# Nanobody design against an IreB family regulatory phosphoprotein

The nanobody covers a patch of short helical stretches and connecting loops on an IreB family regulatory phosphoprotein from Oscillospiraceae. This surface mixes tyrosines, glycines and aliphatic side chains with several polar groups, including an aspartate. All structures here are computed, as is every verdict on whether a mutation strengthens, weakens or maintains binding; nothing is measured.

Target sequence, which may be one domain of the protein: MRIMENENRANLLRVHEALQEKGYNPIGQIVGYLLTEDPTYITNHLGARKLIRKIDRYHLLEDIVACYFNGHEK

Starting nanobody: QVQLVESGGGLVQAGGSLRLSCAVSGRTSGISWLGWFRQAPGKEREFVATISSIDGSTLYADSVKGRFTISRDTAKNMVFLQMNSLKIEDTALYYCAVLGPFSKGPLTSIGAYAYWGQGTQVTVSS

A model of the two together, with the target as the first chain:
């Protein structure tokens, strides 16, 4: 795993944790942010809104699409 | 469209138990969380419990923790609410609900849920 990919993953895991602690559906909120760029999908708790802004959205989406075609989905 | 049909309500003495069921039908792909809410006469509808259809994670209202258990049968698209040690204040119309797409609200928020059943009445007597 490349250093940039590790950084995106670490930030997303922290965002997921913050959303879960505040009682949200973490995956739904992250998807909502990725689709709209509306930061109100992401809680301020634990600095998660700042962390999500550090995500390289283009490369994250590219990785997700590539993962889909490589058979990692169920 | 998603359709929700609750069943299992009824009259029960305080300290007793009931099991509610919710049958989910229609376009069920993409359903992520299913929950139970309740509304007592003259009060606002309030969150009871919710469960993830993906990994089985649960969240409960403080007032029901330890007494109520939410569960699901993924193969049959059913959700259950086992209610034990029932109290008079548990008397309410109980609704099953499905989390809406792109909701910004928390899982405990009524506004986060887009599809609702008609409800099943639970009445707890002394």
């Amino acid at each position: 795993m490349r250093i940039m990919e590790n950084e995106n993953r670490a930030n997303l895991l922290r965002v997921h944790e913050a959303l879960q602690e505040k009682g949200y559906n973490p995956i739904g909120q992250i998807v909502g942010y990725l689709l709209t760029e509306d930061p109100t999908y992401i809680t301020n708790h634990l600095g998660a809104r700042k962390l999500i802004r550090k995500i390289d959205r283009y490369h994250l989406l590219e990785d997700i699409v590539a993962c889909y075609f490589n058979g990692h989905e169920k | 469209q998603v359709q929700l049909v609750e069943s299992g309500g009824g009259l029960v003495q305080a300290g007793g138990s009931l099991r509610l069921s919710c049958a989910v039908s229609g376009r069920t792909s993409g359903i992520s969380w299913l929950g139970w809410f309740r509304q007592a006469p003259g009060k606002e509808r309030e969150f009871v419990a919710t469960i993830s259809s993906i990994d089985g994670s649960t969240l409960y209202a403080d007032s029901v923790k330890g007494r109520f258990t939410i569960s699901r049968d993924t193969a049959k698209n059913m959700v259950f609410l086992q209610m034990n040690s029932l109290k008079i204040e548990d008397t309410a119309l109980y609704y099953c609900a499905v989390l809406g797409p792109f909701s910004k609200g928390p899982l405990t928020s009524i506004g986060a849920y887009a599809y609702w059943g008609q409800g099943t009445q639970v009445t707890v007597s002394s």

Residues are numbered sequentially along each chain, rather than by an antibody scheme. All mutations are in the binder, and each mutant is built on the running best and compared with it.

## The starting interface

On the target, G23, Y24 and N25 form a loop leading into a helix that includes I27, G28, Q29 and V31. Farther along are L35, the loop residue D38, and the helical residues T40 and Y41.

The binder's CDR3 makes most of the contacts. L107 lies along target G23, Y24 and N25, forming a hydrogen bond between its own backbone and that of G23. P106 rests against target Y24, L99 against target N25, and F102 against target L35. K104 forms a salt bridge with target D38, hydrogen-bonds to T40 and leans on Y41. From CDR1, W33 both presses against target N25 and hydrogen-bonds to it.

## CDR3 and the neighbouring CDR2

The first mutant combines G105L and P106V, and against the running best it computes as negative for binding. In the starting design, G105 only grazes target Y24, while the ring of P106 sits against it. The mutant cannot be placed reliably on the target, so its contacts are unknown. Glycine permits unusual backbone angles and proline restricts them, so replacing both may reshape the loop, but their effects are not separated here.

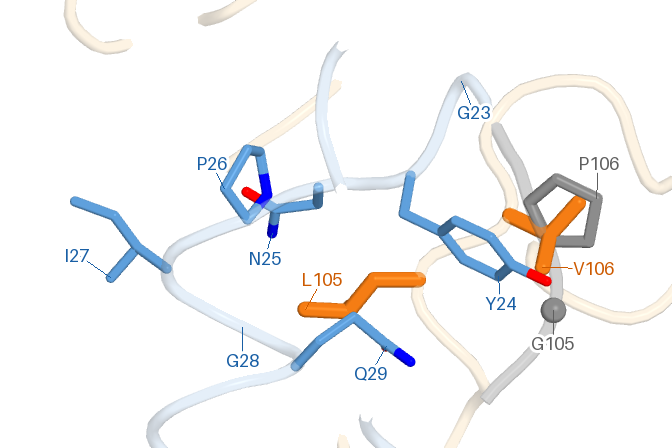
G105L and P106V laid onto the earlier design's pose near target G23 to Q29, with old side chains in gray, new ones in orange and target residues in blue. These views use one predicted model apiece and draw its polar contacts as dashes; some don't hold up in repeat predictions, and the text doesn't count them.

With S53W and S103T together, the predicted hold on the target is neither firmer nor looser. Position 53, in CDR2, has no consistent contact as either serine or tryptophan. In CDR3, T103 brushes target Q29 and Y41 just as S103 does. Threonine keeps the hydroxyl and adds only a methyl group, which appears to find little to touch.

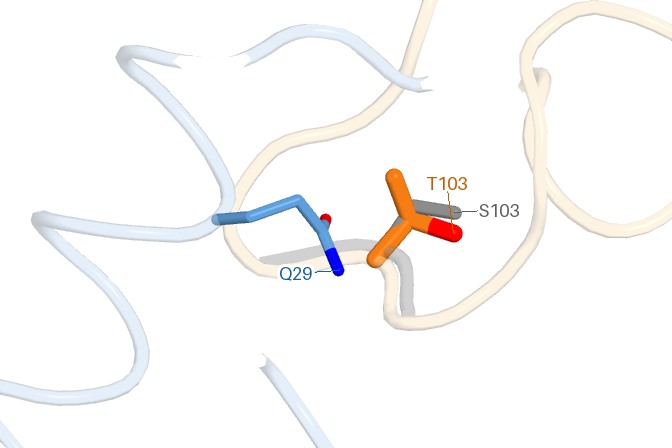
S103T shown with target Q29.

As for S53W alone, the binder is predicted to bind about as well as before. The large indole ring again makes no lasting contact with the target. Extra hydrophobic surface probably offers little at a position so far from a partner.

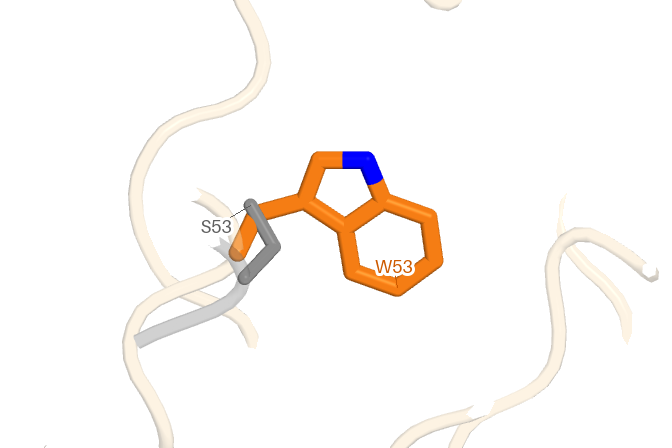
S53W, with no target residue close enough to be drawn.

The combination of L99A, F102W and P106L is predicted to hurt binding. These three CDR3 residues originally meet target N25, L35 and Y24, respectively, and the mutant has no dependable bound structure. One side chain shrinks, another grows, and the proline's backbone constraint disappears. Any of these could disturb the fit.

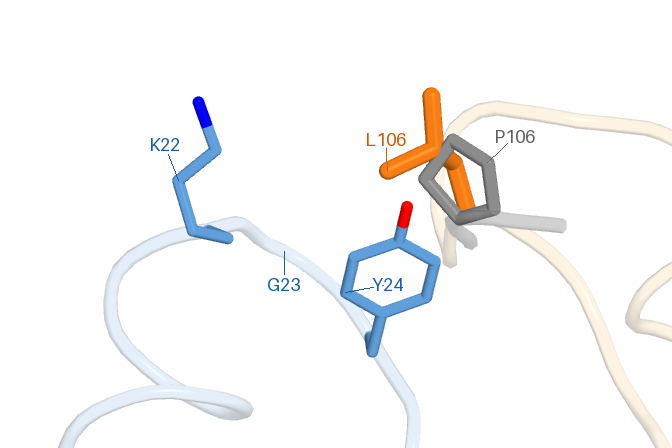
P106L shown with target K22, G23 and Y24.

## Around the target's G23 to N25 loop

The mutant carrying W33R and L99I is predicted to bind less avidly than the running best. Both original residues touch target N25, with W33 also supplying a hydrogen bond, and the mutant's placement is uncertain. Arginine can donate hydrogen bonds, but it substitutes a flexible, charged chain for a broad, rigid ring. Isoleucine moves the branch point closer to the backbone. Either change could spoil the fit around the asparagine.

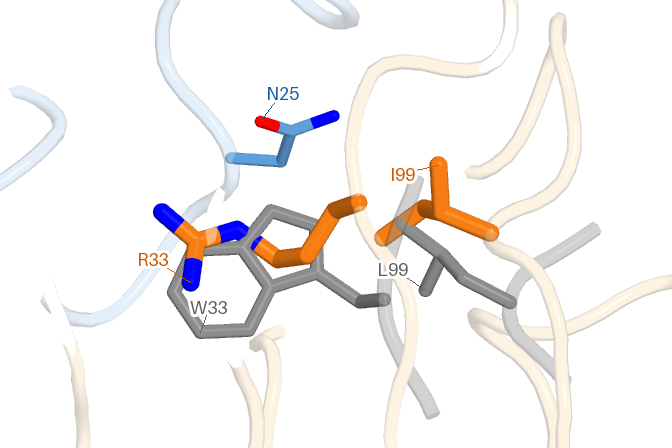
W33R and L99I shown with target N25.

Computed against the running best, L59S is flat for binding. L59, in CDR2, has no regular contact with the target at this stage, which would fit a small effect from trading it for a short polar residue. However, the mutant's position on the target is unreliable, so this is weak evidence that serine is tolerated.

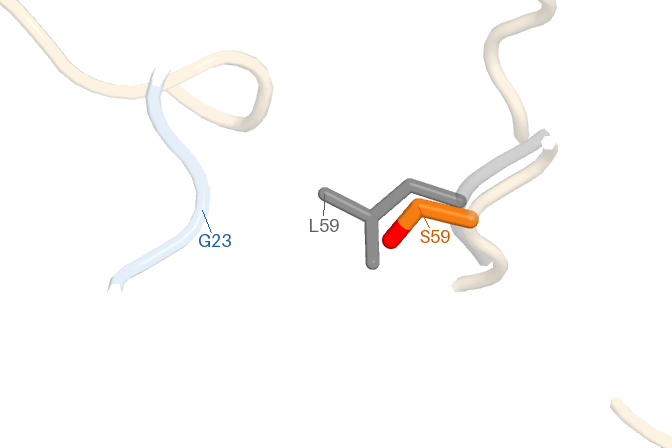
L59S shown with target G23.

Judged against the running best, the mutant with G105A and L107T has a looser predicted hold. G105 has only a glancing contact with target Y24, whereas L107 covers target G23, Y24 and N25 and makes the backbone hydrogen bond. No trustworthy arrangement emerges for the mutant. Threonine is shorter and more polar than leucine and may cover this loop less well, though the alanine could also contribute.

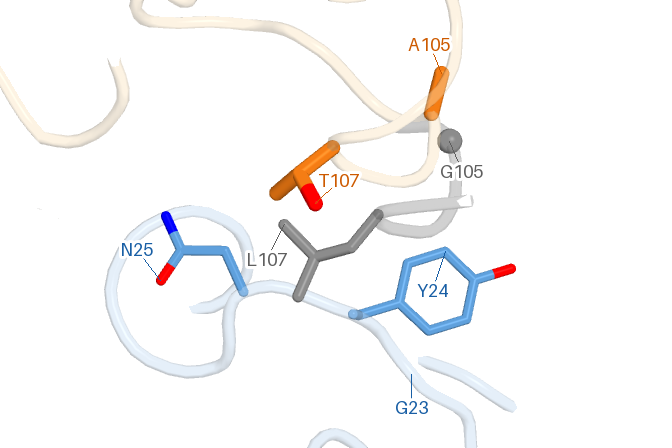
L107T and G105A shown with target G23, Y24 and N25.

With G105L and L107M, the binder ends up with better predicted binding, and both mutations are carried forward. L105 only skims target Y24, as the glycine did. M107 preserves the backbone hydrogen bond to target G23 and still lies against Y24 and N25, although it no longer nestles against G23. These contacts do not explain the predicted gain. The result does show that G105L can be accommodated, which points to P106V, or its pairing with G105L, as the likely problem in the first mutant.

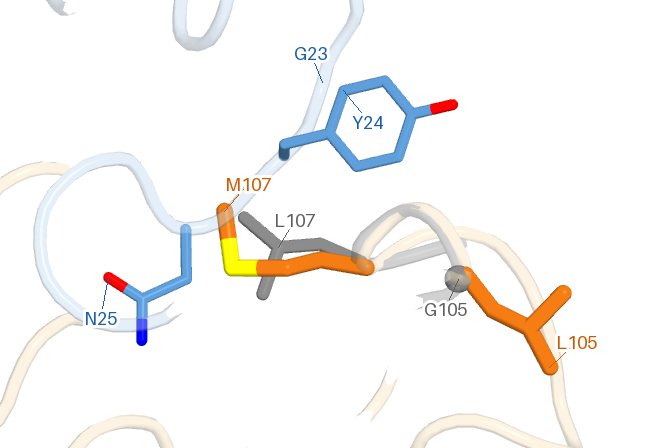
L107M and G105L shown with target G23, Y24 and N25.

S32R, in CDR1, is predicted neither to help nor to hurt binding. The serine makes marginal contact with target N25, and the arginine settles on no target residue. Its length and charge seem to go unused, and the running best keeps S32.

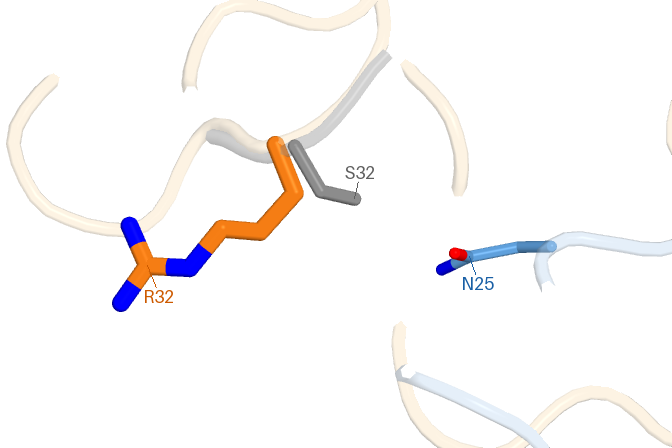
S32R shown with target N25.

The W33L mutant is expected to bind less avidly than the running best. Leucine still touches target N25, but it has no counterpart to the indole NH and the hydrogen bond disappears. Binder I54 gains a contact with target I27, apparently too little to compensate. This single mutation suggests that the tryptophan's broad ring, its hydrogen bond, or both are valuable here.

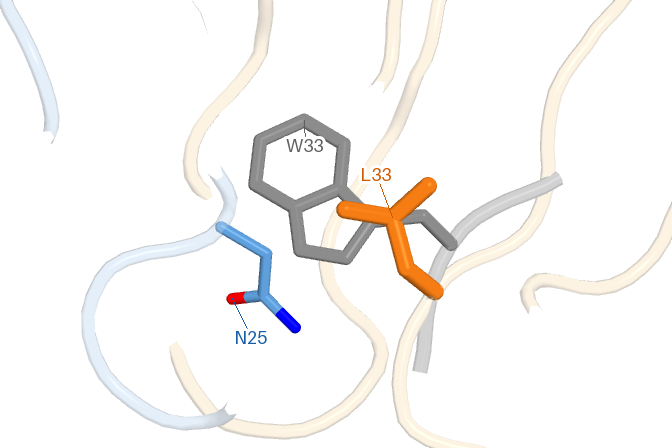
W33L shown with target N25.

## CDR3 along the target's helices

Set against the running best, F102I computes as positive for binding and is carried forward. In the preceding design, F102 rests on target L35 and its backbone hydrogen-bonds to target Y41. I102 gives up those contacts and sits against target G28 and V31 instead. A glycine leaves an open spot on a helix surface, and a compact, branched side chain may fit between it and the valine more snugly than a flat ring can. As the only mutation, F102I accounts for the predicted gain.

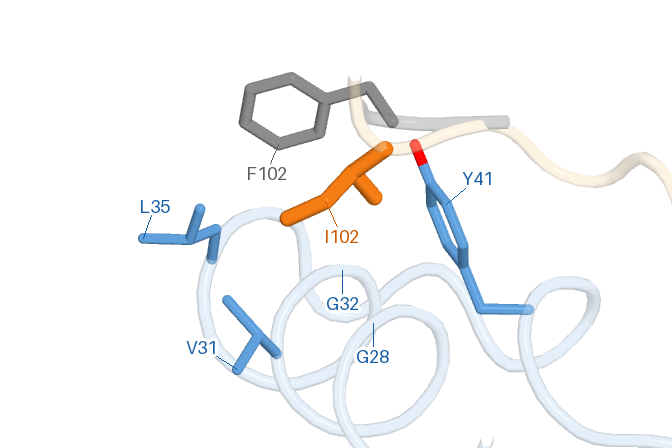
F102I shown with target G28, V31, G32, L35 and Y41.

The modelled hold of the mutant with K104A and P106T is far looser than that of the running best. K104 normally engages target D38, T40 and Y41, and P106 meets target Y24; the mutant has no convincing bound position. Alanine can supply neither the salt bridge nor the side-chain hydrogen bond, and threonine lacks the proline ring. Disturbing both contact sites is a plausible cause, although the share of each is unknown.

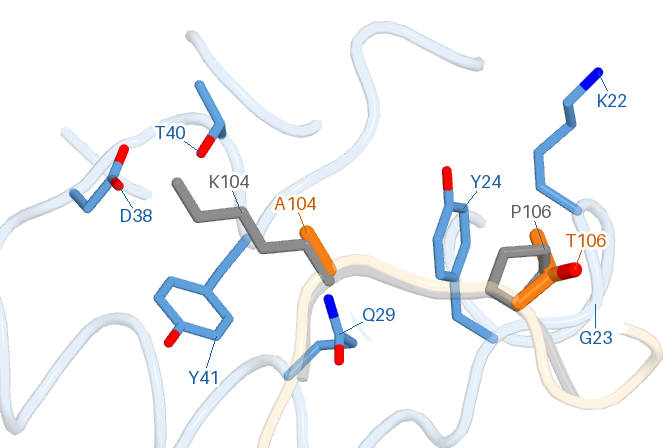
K104A and P106T shown with target residues including Y24, D38, T40 and Y41.

As for L99K, K104F and L105I together, the binder is predicted to bind far worse. The original residues contact target N25, engage the D38, T40 and Y41 cluster, and graze Y24, respectively. The new contacts cannot be determined with confidence. Phenylalanine could in principle stack with a tyrosine, but it cannot pair with the aspartate's charge. That loss may be responsible, as may the new positive charge at 99 or the altered branching at 105.

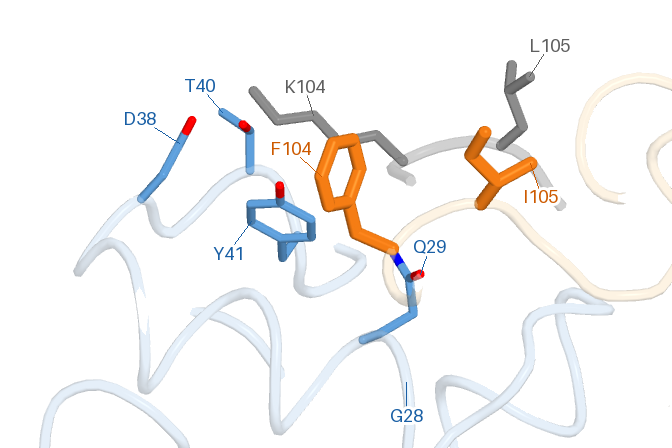
K104F and L105I laid onto the earlier design's pose near target G28, Q29, D38, T40 and Y41.

Combining I54E, S103Y and P106F is predicted to hurt binding severely. In the running best, I54 has no persistent contact, the S103 backbone hydrogen-bonds to target Q29, and P106 lies against target Y24. How the mutant would sit is unresolved. Two large aromatic rings could crowd CDR3 against the target, and the glutamate adds a charge to CDR2. The proline is also lost again, so there are several candidate causes.

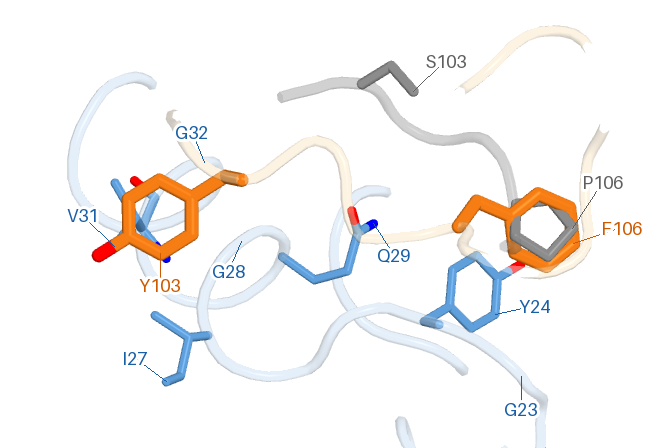
P106F and S103Y laid onto the earlier design's pose near target residues including Y24, G28 and Q29.

## CDR1 and CDR3 across the site

The mutant with G30I, L99E and M107L is predicted to bind more avidly than the running best, and all three mutations are carried forward. E99 keeps the leucine's contact with target N25 and adds a hydrogen bond, for which a carboxylate is a natural partner to the asparagine's amide. Restoring L107 recovers the close fit against target G23 and retains the backbone bond. Position 30, in CDR1, has no settled contact before or after.

Other contacts shift too. The backbone of binder I31 now hydrogen-bonds to target N25, and binder I31 and I54 both meet target I27. The hydrogen bonds from W33 to target N25 and from S103 to target Q29 are lost. The predicted gain may come from this broader rearrangement, and no single mutation can be credited.

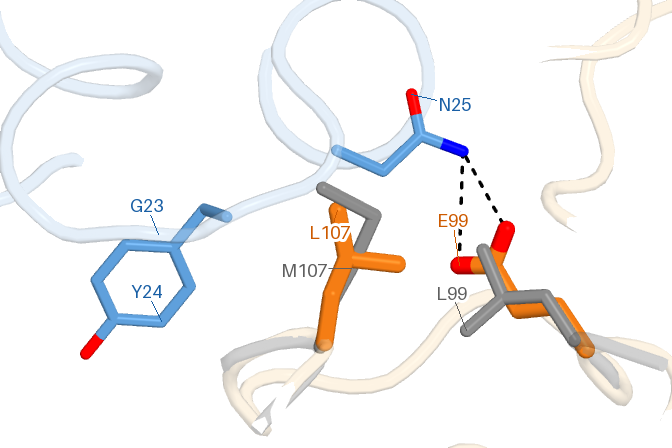
M107L and L99E shown with target G23, Y24 and N25.

Compared with the running best, S103N computes as flat for binding and is not retained. Asparagine, like serine, only brushes target Q29 and Y41. Its amide finds no new hydrogen bond to the target, consistent with the earlier tolerance of threonine here.

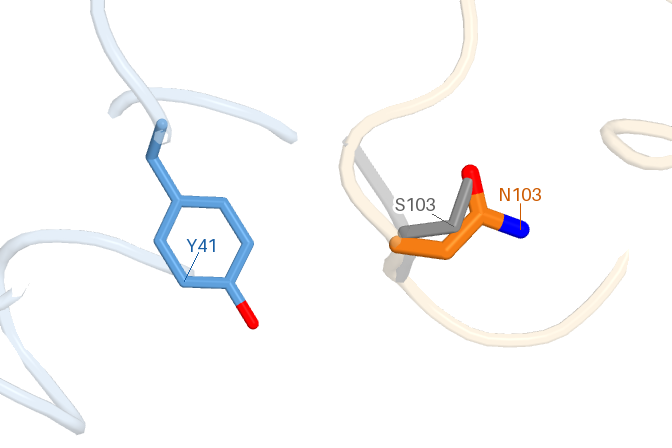
S103N shown with target Y41.

## The resulting complex

The best design overall differs from the start by G30I, L99E, F102I and G105L, with position 107 back at leucine. It is predicted to bind far better than the starting nanobody, and its interface is modelled with confidence. Binder L59, though never replaced in the running best, also rests against target G23 in this structure.

Final nanobody: QVQLVESGGGLVQAGGSLRLSCAVSGRTSIISWLGWFRQAPGKEREFVATISSIDGSTLYADSVKGRFTISRDTAKNMVFLQMNSLKIEDTALYYCAVEGPISKLPLTSIGAYAYWGQGTQVTVSS

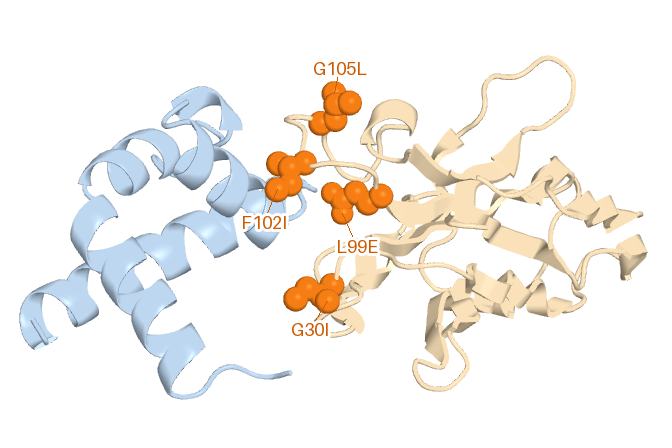
The whole final complex, with the target in pale blue, the binder in pale orange and side chains that differ from the start as orange spheres.

## What this target wants from a binder

The predictions favor close coverage of the target's G23 to N25 loop. Leucine at binder position 107, or alternatively methionine, lies along it with a backbone hydrogen bond to G23, while P106 meets Y24. Target N25 suits a combination of packing and hydrogen bonding, supplied in the final design by W33, E99 and the I31 backbone.

On the adjoining helix, the predictions favor aliphatic side chains: I31 and I54 against target I27, and isoleucine rather than phenylalanine at 102, against target G28 and V31. Target D38, T40 and Y41 appear to suit a long, positively charged residue such as K104.

Replacing W33 with leucine is best avoided. So is replacing K104 or P106, since every such mutant loses predicted binding, although each also carries other mutations. Added bulk at binder positions 32 and 53, and small polar swaps at 103, bring no predicted gain.